The target was translation initiation factor IF-2 from Pseudomonadota, a protein that helps bring the initiator tRNA to the bacterial ribosome. The site was a surface of beta strands and an adjoining loop, where hydrophobic and aromatic side chains lay among charged ones.

Here is the target sequence: MSGMLSPERRETFLGNAEILEIFNITKVGKVAGCRVIEGSVERGAQVRLIRDNVVIHEGKLGTLKRFKDDVKEVHAGQECGMNFENYQDMRAGDVIECFRVEEIARTL

The binder was a nanobody, and it started as: QLQLVESGGGLVQAGGSMRLSCAASGTISALIVGWHRQAPGKQRELVAKIFLRDTEYDDSVKGRFTISRDNTKNTVYLQMNSLKVEDTAVYYCAAGTFLDPQYDYWGQGTQVTVSS

Predicted starting complex, target first:
Amino acid sequence: MSGMLSPERRETFLGNAEILEIFNITKVGKVAGCRVIEGSVERGAQVRLIRDNVVIHEGKLGTLKRFKDDVKEVHAGQECGMNFENYQDMRAGDVIECFRVEEIARTL
Amino acid sequence: QLQLVESGGGLVQAGGSMRLSCAASGTISALIVGWHRQAPGKQRELVAKIFLRDTEYDDSVKGRFTISRDNTKNTVYLQMNSLKVEDTAVYYCAAGTFLDPQYDYWGQGTQVTVSS
């Protein structure tokens, strides 16, 4: 009988961005103006926030915008606005590492 | 409240150049700043915008207009080259955050008139 084991998790690096500026928006909270340094950042992706080479938070990217437009991805060399689901402690200089998690079914 | 004041408009012959300035009363480095224009009898249209160092242009001005900013002066510029009679309009500077679909702050405008 082949059955499903616990899924294997695999992470695929997508890119990283540097937070250049933080600003507060009433009723929303802190949001970040960022530059994508390597690869790409994708809407809804998983992210790690890195400060002084230490991962300080893992979560999910909330809004991703070029100017005022919602976009699905932003590439290296471009700048964007973003926020993070349920996280407000980001600062200028933080690095956002963007990745995708895939769950892969395993068999005995 | 942030205030925006445009300057630099005037009369120019077709083919000429002009630079508009938008001076802000406070910090604009984290804001999206856009130049808009409204010709007589037409709706206002965005012609150029800047966020941090990224810029985008309407197709009608691409290659002829350049938006830039100087954060030490809280000022955004629009360099307009190869002007056409069709560029005649009141030019407005506007600013807002990326999360708001509307621009929250508007200047009073500066007239640009391109004569043939």
């Amino acid at each position: 009988m082949s059955g499903m084991l616990s899924p294997e998790r695999r992470e695929t690096f997508l890119g990283n961005a540097e937070i250049l500026e933080i600003f507060n928006i009433t009723k929303v909270g802190k949001v970040a103006g960022c530059r994508v340094i390597e690869g790409s950042v994708e809407r809804g992706a998983q992210v790690r926030l890195i400060r002084d080479n230490v991962v300080i938070h893992e979560g999910k990217l909330g809004t991703l915008k070029r100017f005022k437009d919602d976009v699905k991805e932003v590439h290296a060399g471009q700048e964007c606005g973003m926020n993070f689901e349920n996280y407000q402690d980001m600062r200028a200089g933080d690095v956002i590492e963007c990745f995708r998690v895939e769950e892969i079914a395993r068999t005995l | 409240q942030l205030q925006l004041v445009e300057s630099g408009g005037g009369l120019v012959q077709a083919g000429g150049s002009m630079r508009l300035s938008c001076a802000a009363s406070g910090t604009i480095s984290a804001l999206i700043v856009g130049w808009h224009r409204q010709a007589p009898g037409k709706q206002r249209e965005l012609v150029a915008k800047i966020f941090l160092r990224d810029t985008e242009y309407d197709d009608s001005v691409k290659g002829r207009f350049t938006i830039s900013r100087d954060n030490t002066k809280n000022t955004v510029y629009l360099q307009m080259n190869s002007l056409k009679v069709e560029d005649t309009a009141v030019y407005y500077c506007a600013a807002g955050t990326f999360l708001d679909p509307q621009y929250d702050y508007w200047g009073q405008g500066t007239q640009v008139t391109v004569s043939s």

Residues are numbered sequentially along each chain, without an antibody scheme. Every structure and every effect on binding was computed, and none was measured. In the starting model, the nanobody's CDR1 lay against target Phe23, Phe67 and Lys68, CDR2 reached toward target Arg66 and Glu79, and CDR3 ran from target Ile25 to Lys68. Each variant was built on the current lead and compared with it.

We begin with Glu56Leu/Phe98Tyr. In CDR2, Glu56 had formed a salt bridge with target Arg66 and rested on Phe67. In CDR3, Phe98 had sat among target Phe23, Val31, Lys65, Gly81 and Met82. The pair was predicted to weaken binding greatly. No reliable pose emerged, and this variant alone could not apportion the blame.

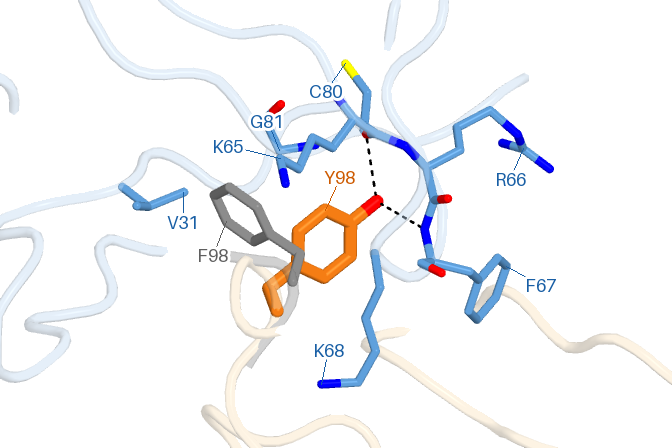
Phe98Tyr is shown near target Val31, Lys65 and Gly81, with the old side chain gray, the new one orange and target residues blue. The close-ups each come from a single predicted structure, whose polar contacts are dashed; the text counts only contacts that most of the models share.

Phe98Val put a small branched side chain in place of that same ring. The calculation strongly disfavored it and could not place the nanobody with confidence. Valine is hydrophobic too, but it was probably too short to fill the space between target Phe23, Val31 and Gly81.

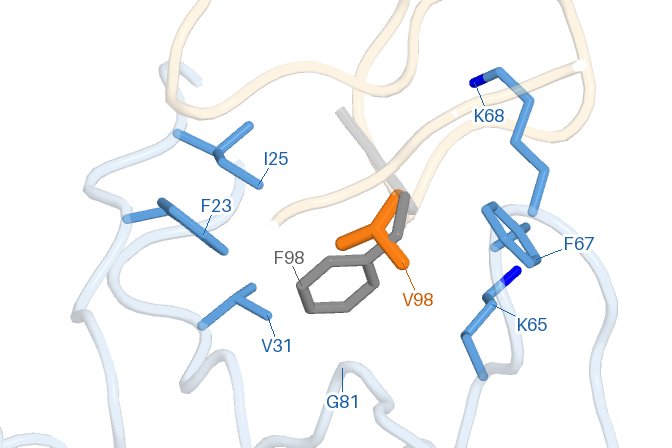
Phe98Val is shown with target Phe23, Val31, Lys65 and Gly81.

Lys49Met/Asp54Asn neutralized two CDR2 residues that touched target Phe67. Lys49 had paired with target Asp69, while Asp54 had paired with target Arg66 and hydrogen-bonded to the backbone of Glu79. This variant was predicted to destabilize the complex severely, and its pose was uncertain. Giving up both salt bridges was a plausible cause, though neither was tested separately.

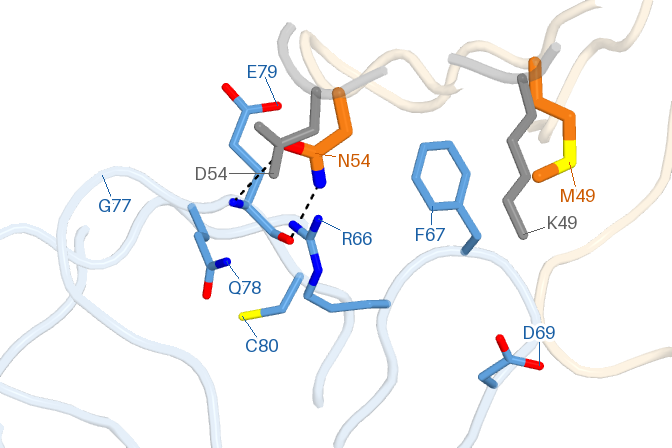
Lys49Met/Asp54Asn is shown with target Arg66, Phe67, Asp69 and Glu79.

In Ser29Arg/Thr97His, the CDR1 serine had only grazed target Glu21, and the CDR3 threonine had leaned on target Ile25 with a backbone hydrogen bond to Lys68. The change was predicted to impair binding. Arg29 gained a salt bridge to target Glu21, but His97 lost the Ile25 contact, and neighboring contacts rearranged. The new charge pair apparently did not make up for the disturbed packing.

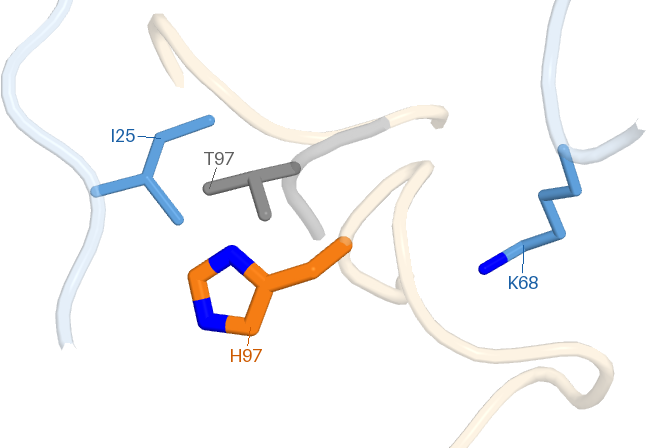
Thr97His is shown beside target Ile25 and Lys68.

Phe98Tyr, now by itself, added just a hydroxyl to the ring lying against target Val31, Gly81 and Met82. Predicted binding weakened sharply, with no dependable pose. The pocket probably had little room for a polar group, and this substitution was enough to account for the first variant's result.

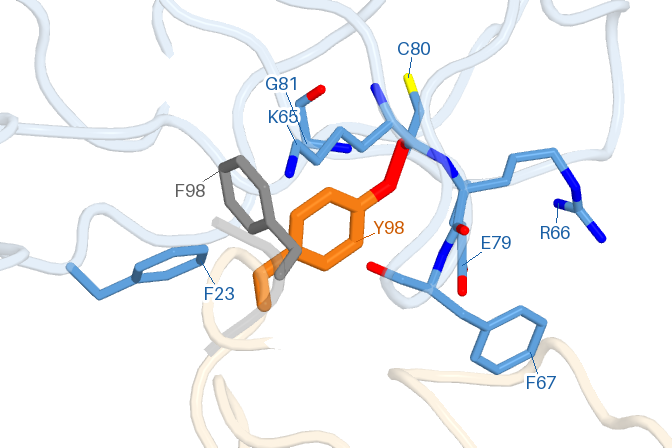
Phe98Tyr is shown with target Phe23, Lys65, Phe67 and Gly81.

Next came Leu52Arg/Asp100Glu. Leu52, in CDR2, had lain across target Glu21, Gly33 and Glu79, and Asp100, in CDR3, had made a backbone hydrogen bond to target Lys68. The calculation heavily disfavored the pair and left the pose unresolved. Despite the nearby glutamates, a compact nonpolar side chain may have suited the surface over target Gly33 better than arginine.

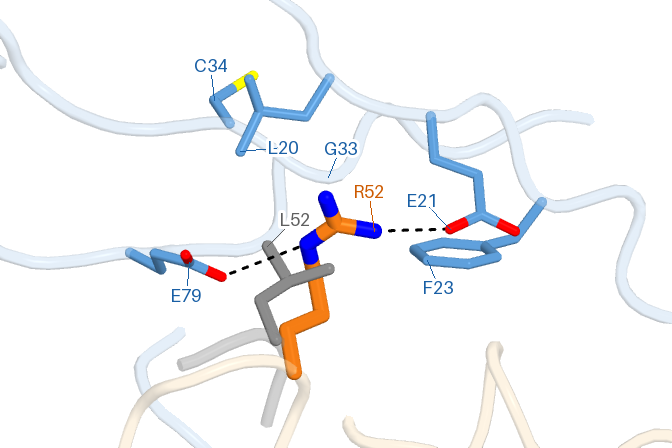
Leu52Arg is shown with target Glu21, Gly33 and Glu79.

Ser29Val/Leu52His changed that leucine again, along with the serine at the edge of target Glu21. It was predicted to weaken binding. The model offered no trustworthy contacts, so I can only suggest that a polar, rigid histidine replaced leucine's packing poorly.

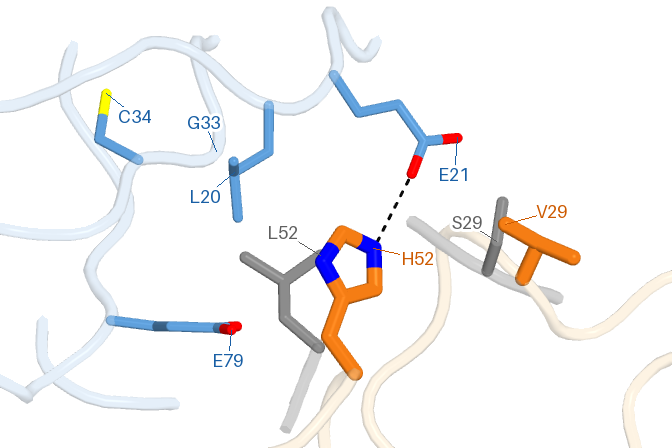
Ser29Val/Leu52His is shown with target Leu20, Glu21, Gly33 and Glu79.

Ala30Tyr/Glu56Phe introduced two aromatic rings, one where the CDR1 alanine had touched target Phe23, and one where the glutamate had met target Arg66 and Phe67. The calculation disfavored it. Tyr30 and Phe56 kept the old packing partners and gained none, while the salt bridge disappeared. The extra bulk seemed to bring no benefit, but the contacts did not single out a cause.

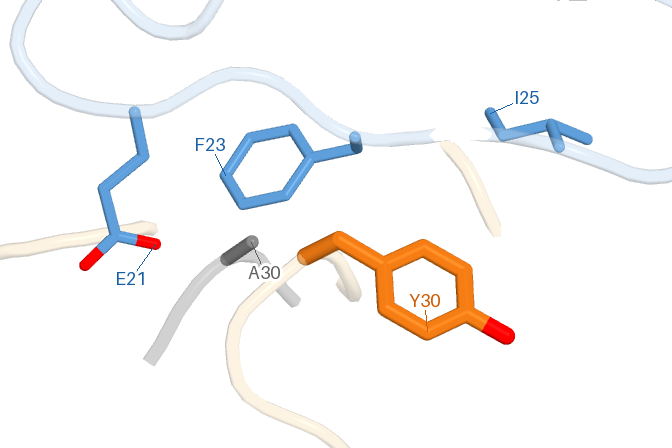
Ala30Tyr is shown with target Glu21, Phe23 and Ile25.

Ser29Trp/Asp54Trp replaced the serine near target Glu21 and the aspartate that linked target Arg66 and Glu79. The complex was predicted to be much less stable, and no clear pose was found. Tryptophan could not supply the aspartate's charge, and its size may have crowded either position.

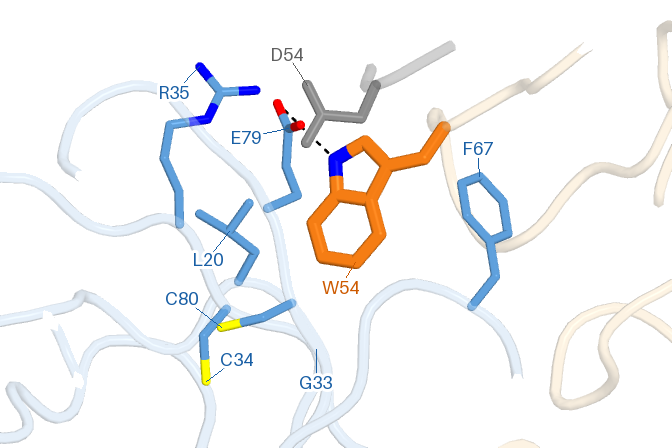
Asp54Trp is shown with target Arg35, Phe67 and Glu79.

Gly96Asp/Phe98Lys placed two charges in CDR3, where the glycine had brushed target Lys68 and the phenylalanine had filled its pocket. This was predicted to impair binding severely, without a credible pose. Burying lysine among nonpolar groups was probably costly, and losing glycine's flexibility may have added to the cost.

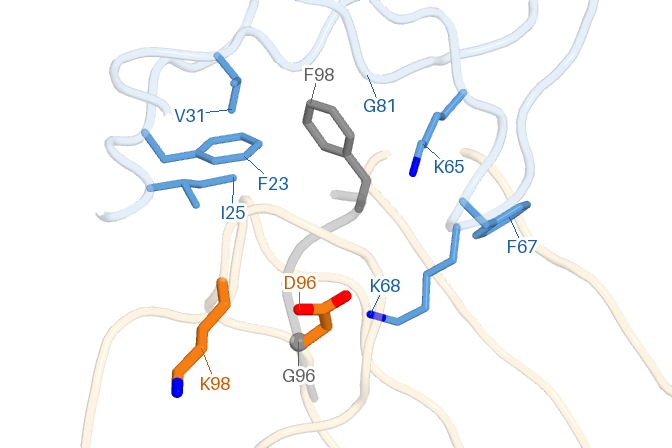
Gly96Asp/Phe98Lys is laid onto the earlier design's pose, near target Phe23, Val31, Lys65 and Lys68.

Arg53Asn/Glu56Asp shortened two CDR2 side chains. Arg53 had formed a salt bridge with target Glu79 while lying close to target Arg35, and Glu56 had paired with target Arg66. The variant was predicted to strengthen binding and became the current lead. Asn53 packed against target Glu79 and hydrogen-bonded to it, and Asp56 stayed on target Phe67. Both salt bridges were gone, so neither was essential. Relief of the repulsion from target Arg35 may have helped, although the two substitutions were not separated.

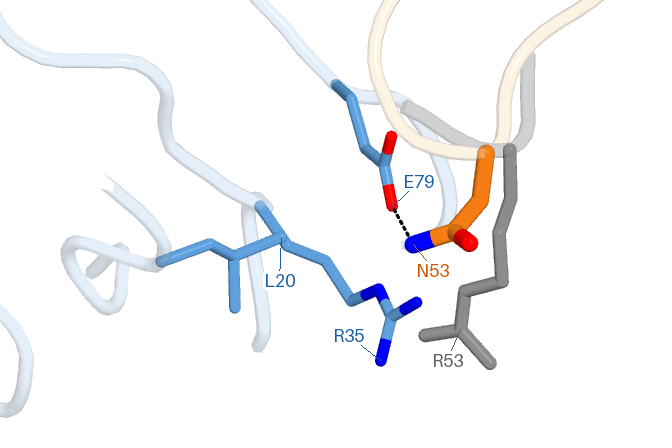
Arg53Asn is shown with target Leu20, Arg35 and Glu79.

On that background came Lys49Leu/Pro101Ile. In the current lead, Lys49 had rested on target Phe67, and Pro101, in CDR3, had scarcely reached target Lys68. The calculation strongly disfavored this pair and gave no settled pose. Losing a positive charge near target Asp69, or proline's restraint on the loop, could have been responsible.

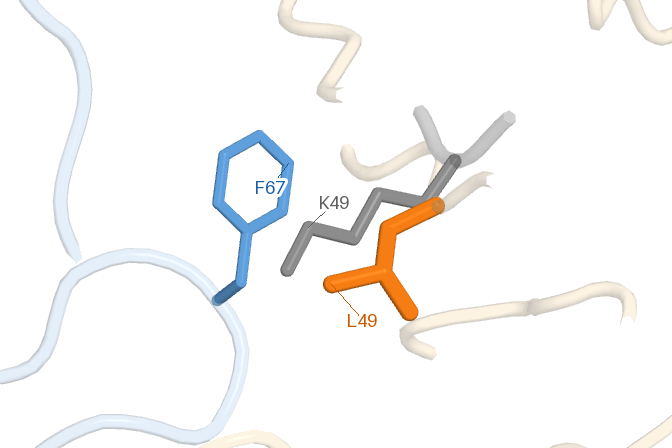
Lys49Leu is shown beside target Phe67.

Thr97Asp/Asp100Trp altered two CDR3 residues with backbone hydrogen bonds to target Lys68, the threonine also touching target Ile25. It was predicted to stabilize the complex, and both substitutions were carried forward. The new residues kept those same contacts, while binder Phe98 lost a backbone hydrogen bond to target Lys65. The contacts therefore did not explain the gain, though an aspartate at 97 may have suited the positive charge of target Lys68.

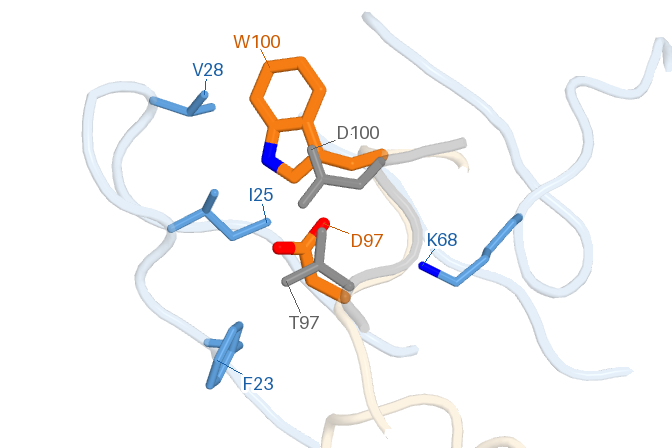
Thr97Asp/Asp100Trp is shown with target Ile25, Val28 and Lys68.

Phe51Leu removed a CDR2 ring that had lain against target Phe67, Cys80 and Gly81. It was predicted to weaken binding substantially. Leu51 touched target Phe23 and Phe67 but no longer Cys80 or Gly81, and binder Phe98 lost touch with target Met82. A broad, flat ring probably filled this space better and supported the packing around it.

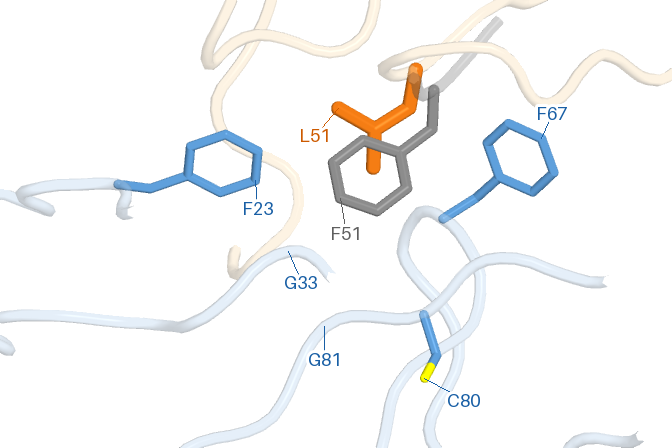
Phe51Leu is shown with target Phe23, Phe67, Cys80 and Gly81.

In Leu31Pro/Asp97Leu, the CDR1 leucine had made no consistent target contact, whereas Asp97 had met target Ile25 and Lys68. The calculation disfavored it by a wide margin. Pro31 reached target Phe23 and binder Arg69 paired with target Glu21, but binder Ala30 came off Phe23, and Leu97 hardly met its former partners. Proline may have reshaped CDR1 while the leucine loosened CDR3.

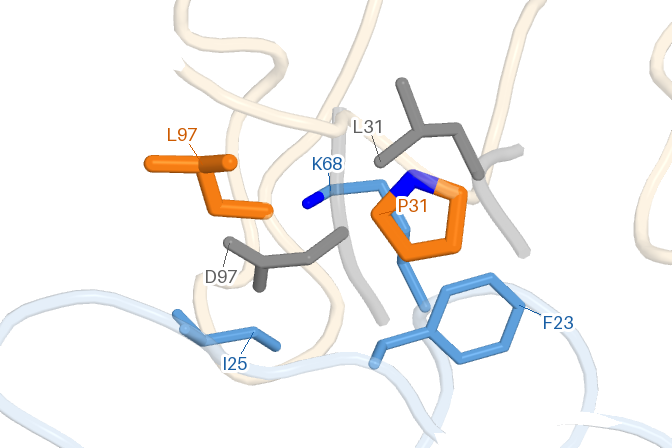
Leu31Pro/Asp97Leu is shown with target Phe23, Ile25 and Lys68.

Ile32Val trimmed one carbon from a CDR1 side chain that had pressed against target Phe67 and Lys68. This was predicted to improve binding, and it joined the current lead. Val32 kept both contacts, while binder Asp54 gained packing on target Phe67 and no longer lay close to the like charge of target Glu79. The smaller side chain may have let CDR2 settle more comfortably.

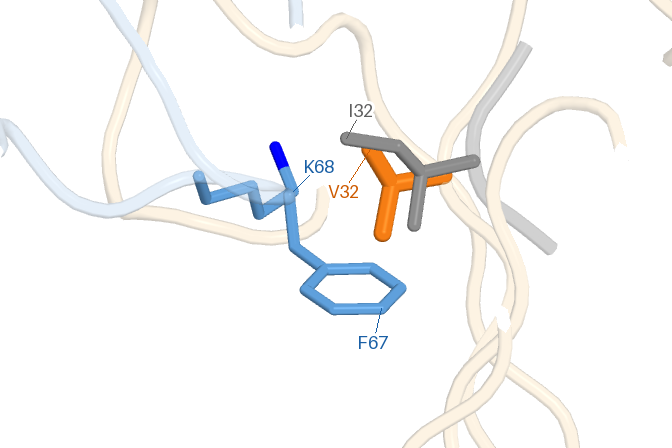
Ile32Val is shown beside target Phe67 and Lys68.

Asp56Ile/Phe98Ala replaced the aspartate on target Phe67 and the ring between target Phe23, Val31 and Met82. A large destabilization was predicted, and the pose could not be trusted. Emptying the pocket was the likelier cause, given the earlier result with valine at 98.

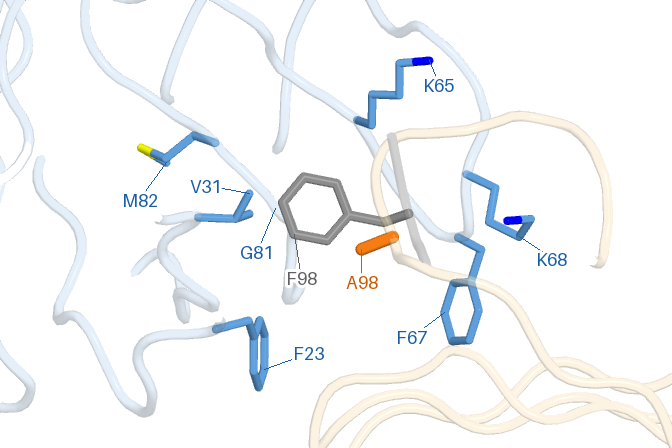
Phe98Ala is shown with target Phe23, Val31, Gly81 and Met82.

Ser29Arg/Leu52Lys added two positive charges. Ser29 had skimmed target Glu21 and Phe23, while Leu52 had packed against both, as well as target Gly33 and Glu79. The pair was predicted to impair binding greatly. The nanobody shifted: Lys52 formed a salt bridge with target Glu79, Arg29 found no lasting partner, and binder Ala30 and Phe51 left target Phe23. A salt bridge again seemed a poor trade for packing.

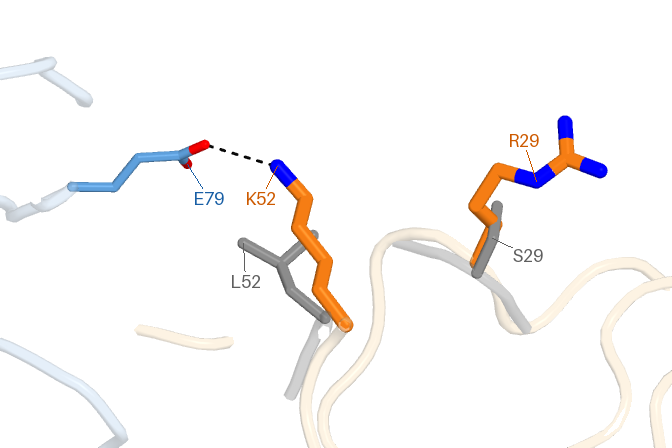
Ser29Arg/Leu52Lys is shown near target Glu79, with the old binder laid onto the new pose.

Lys49Tyr/Asp97Met replaced the lysine that had met target Phe67 and Asp69, and the aspartate that had met target Ile25 and Lys68. The calculation strongly disfavored it, leaving no reliable contacts to inspect. Lost charge complementarity with the target's loop was one possible reason, and either substitution could have contributed.

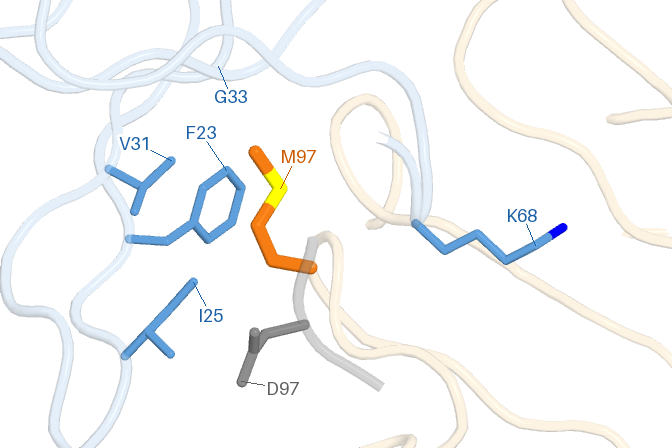
Asp97Met is shown with target Phe23, Ile25 and Lys68.

The best design overall therefore carried Ile32Val/Arg53Asn/Glu56Asp/Thr97Asp/Asp100Trp. The calculation favored it far above the starting nanobody, and its interface was modelled with confidence.

Its sequence was: QLQLVESGGGLVQAGGSMRLSCAASGTISALVVGWHRQAPGKQRELVAKIFLNDTDYDDSVKGRFTISRDNTKNTVYLQMNSLKVEDTAVYYCAAGDFLWPQYDYWGQGTQVTVSS

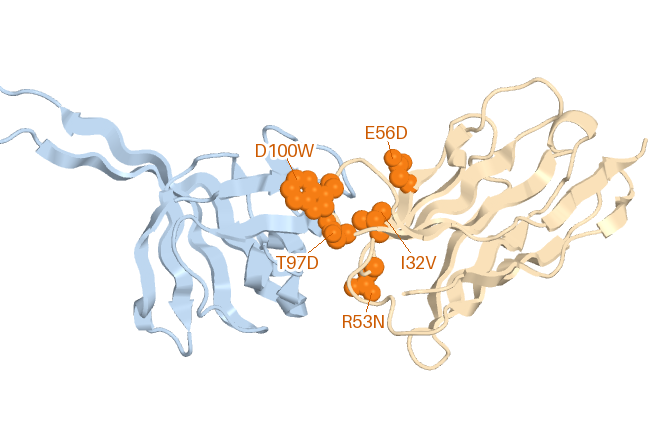
The whole final complex is shown with the target pale blue, the binder pale orange and the side chains that differ from the start as orange spheres.

So what did this target want from a binder? The predictions favored a hydrophobic center, with binder Phe98 in the pocket formed by target Phe23, Val31, Lys65, Gly81 and Met82, and binder Phe51 against target Phe23, Phe67, Cys80 and Gly81. Single substitutions supported both phenylalanines. Beside them, binder Leu52 covered target Gly33, and binder Leu99, which was never varied, lay on target Ile25, Val28 and Val31. At binder position 32, valine was favored over isoleucine against the target's loop.

Around that center, the predictions favored binder Lys49 facing target Asp69, binder Asp54 facing target Arg66, and a neutral Asn53 hydrogen-bonding to target Glu79. They also favored short aspartates at binder positions 56 and 97 and accommodated tryptophan at 100, with CDR3 keeping its backbone hydrogen bonds to target Lys68. These preferences, like that for Leu52, came from paired substitutions and were less certain.

The changes to avoid, by these calculations, were shrinking binder Phe98 or making it polar, and replacing the ring at 51 with leucine. Variants that removed the charge at binder position 49 or 54, or put a basic or polar residue at 52, were also disfavored, as were those that gained a salt bridge at the expense of close packing.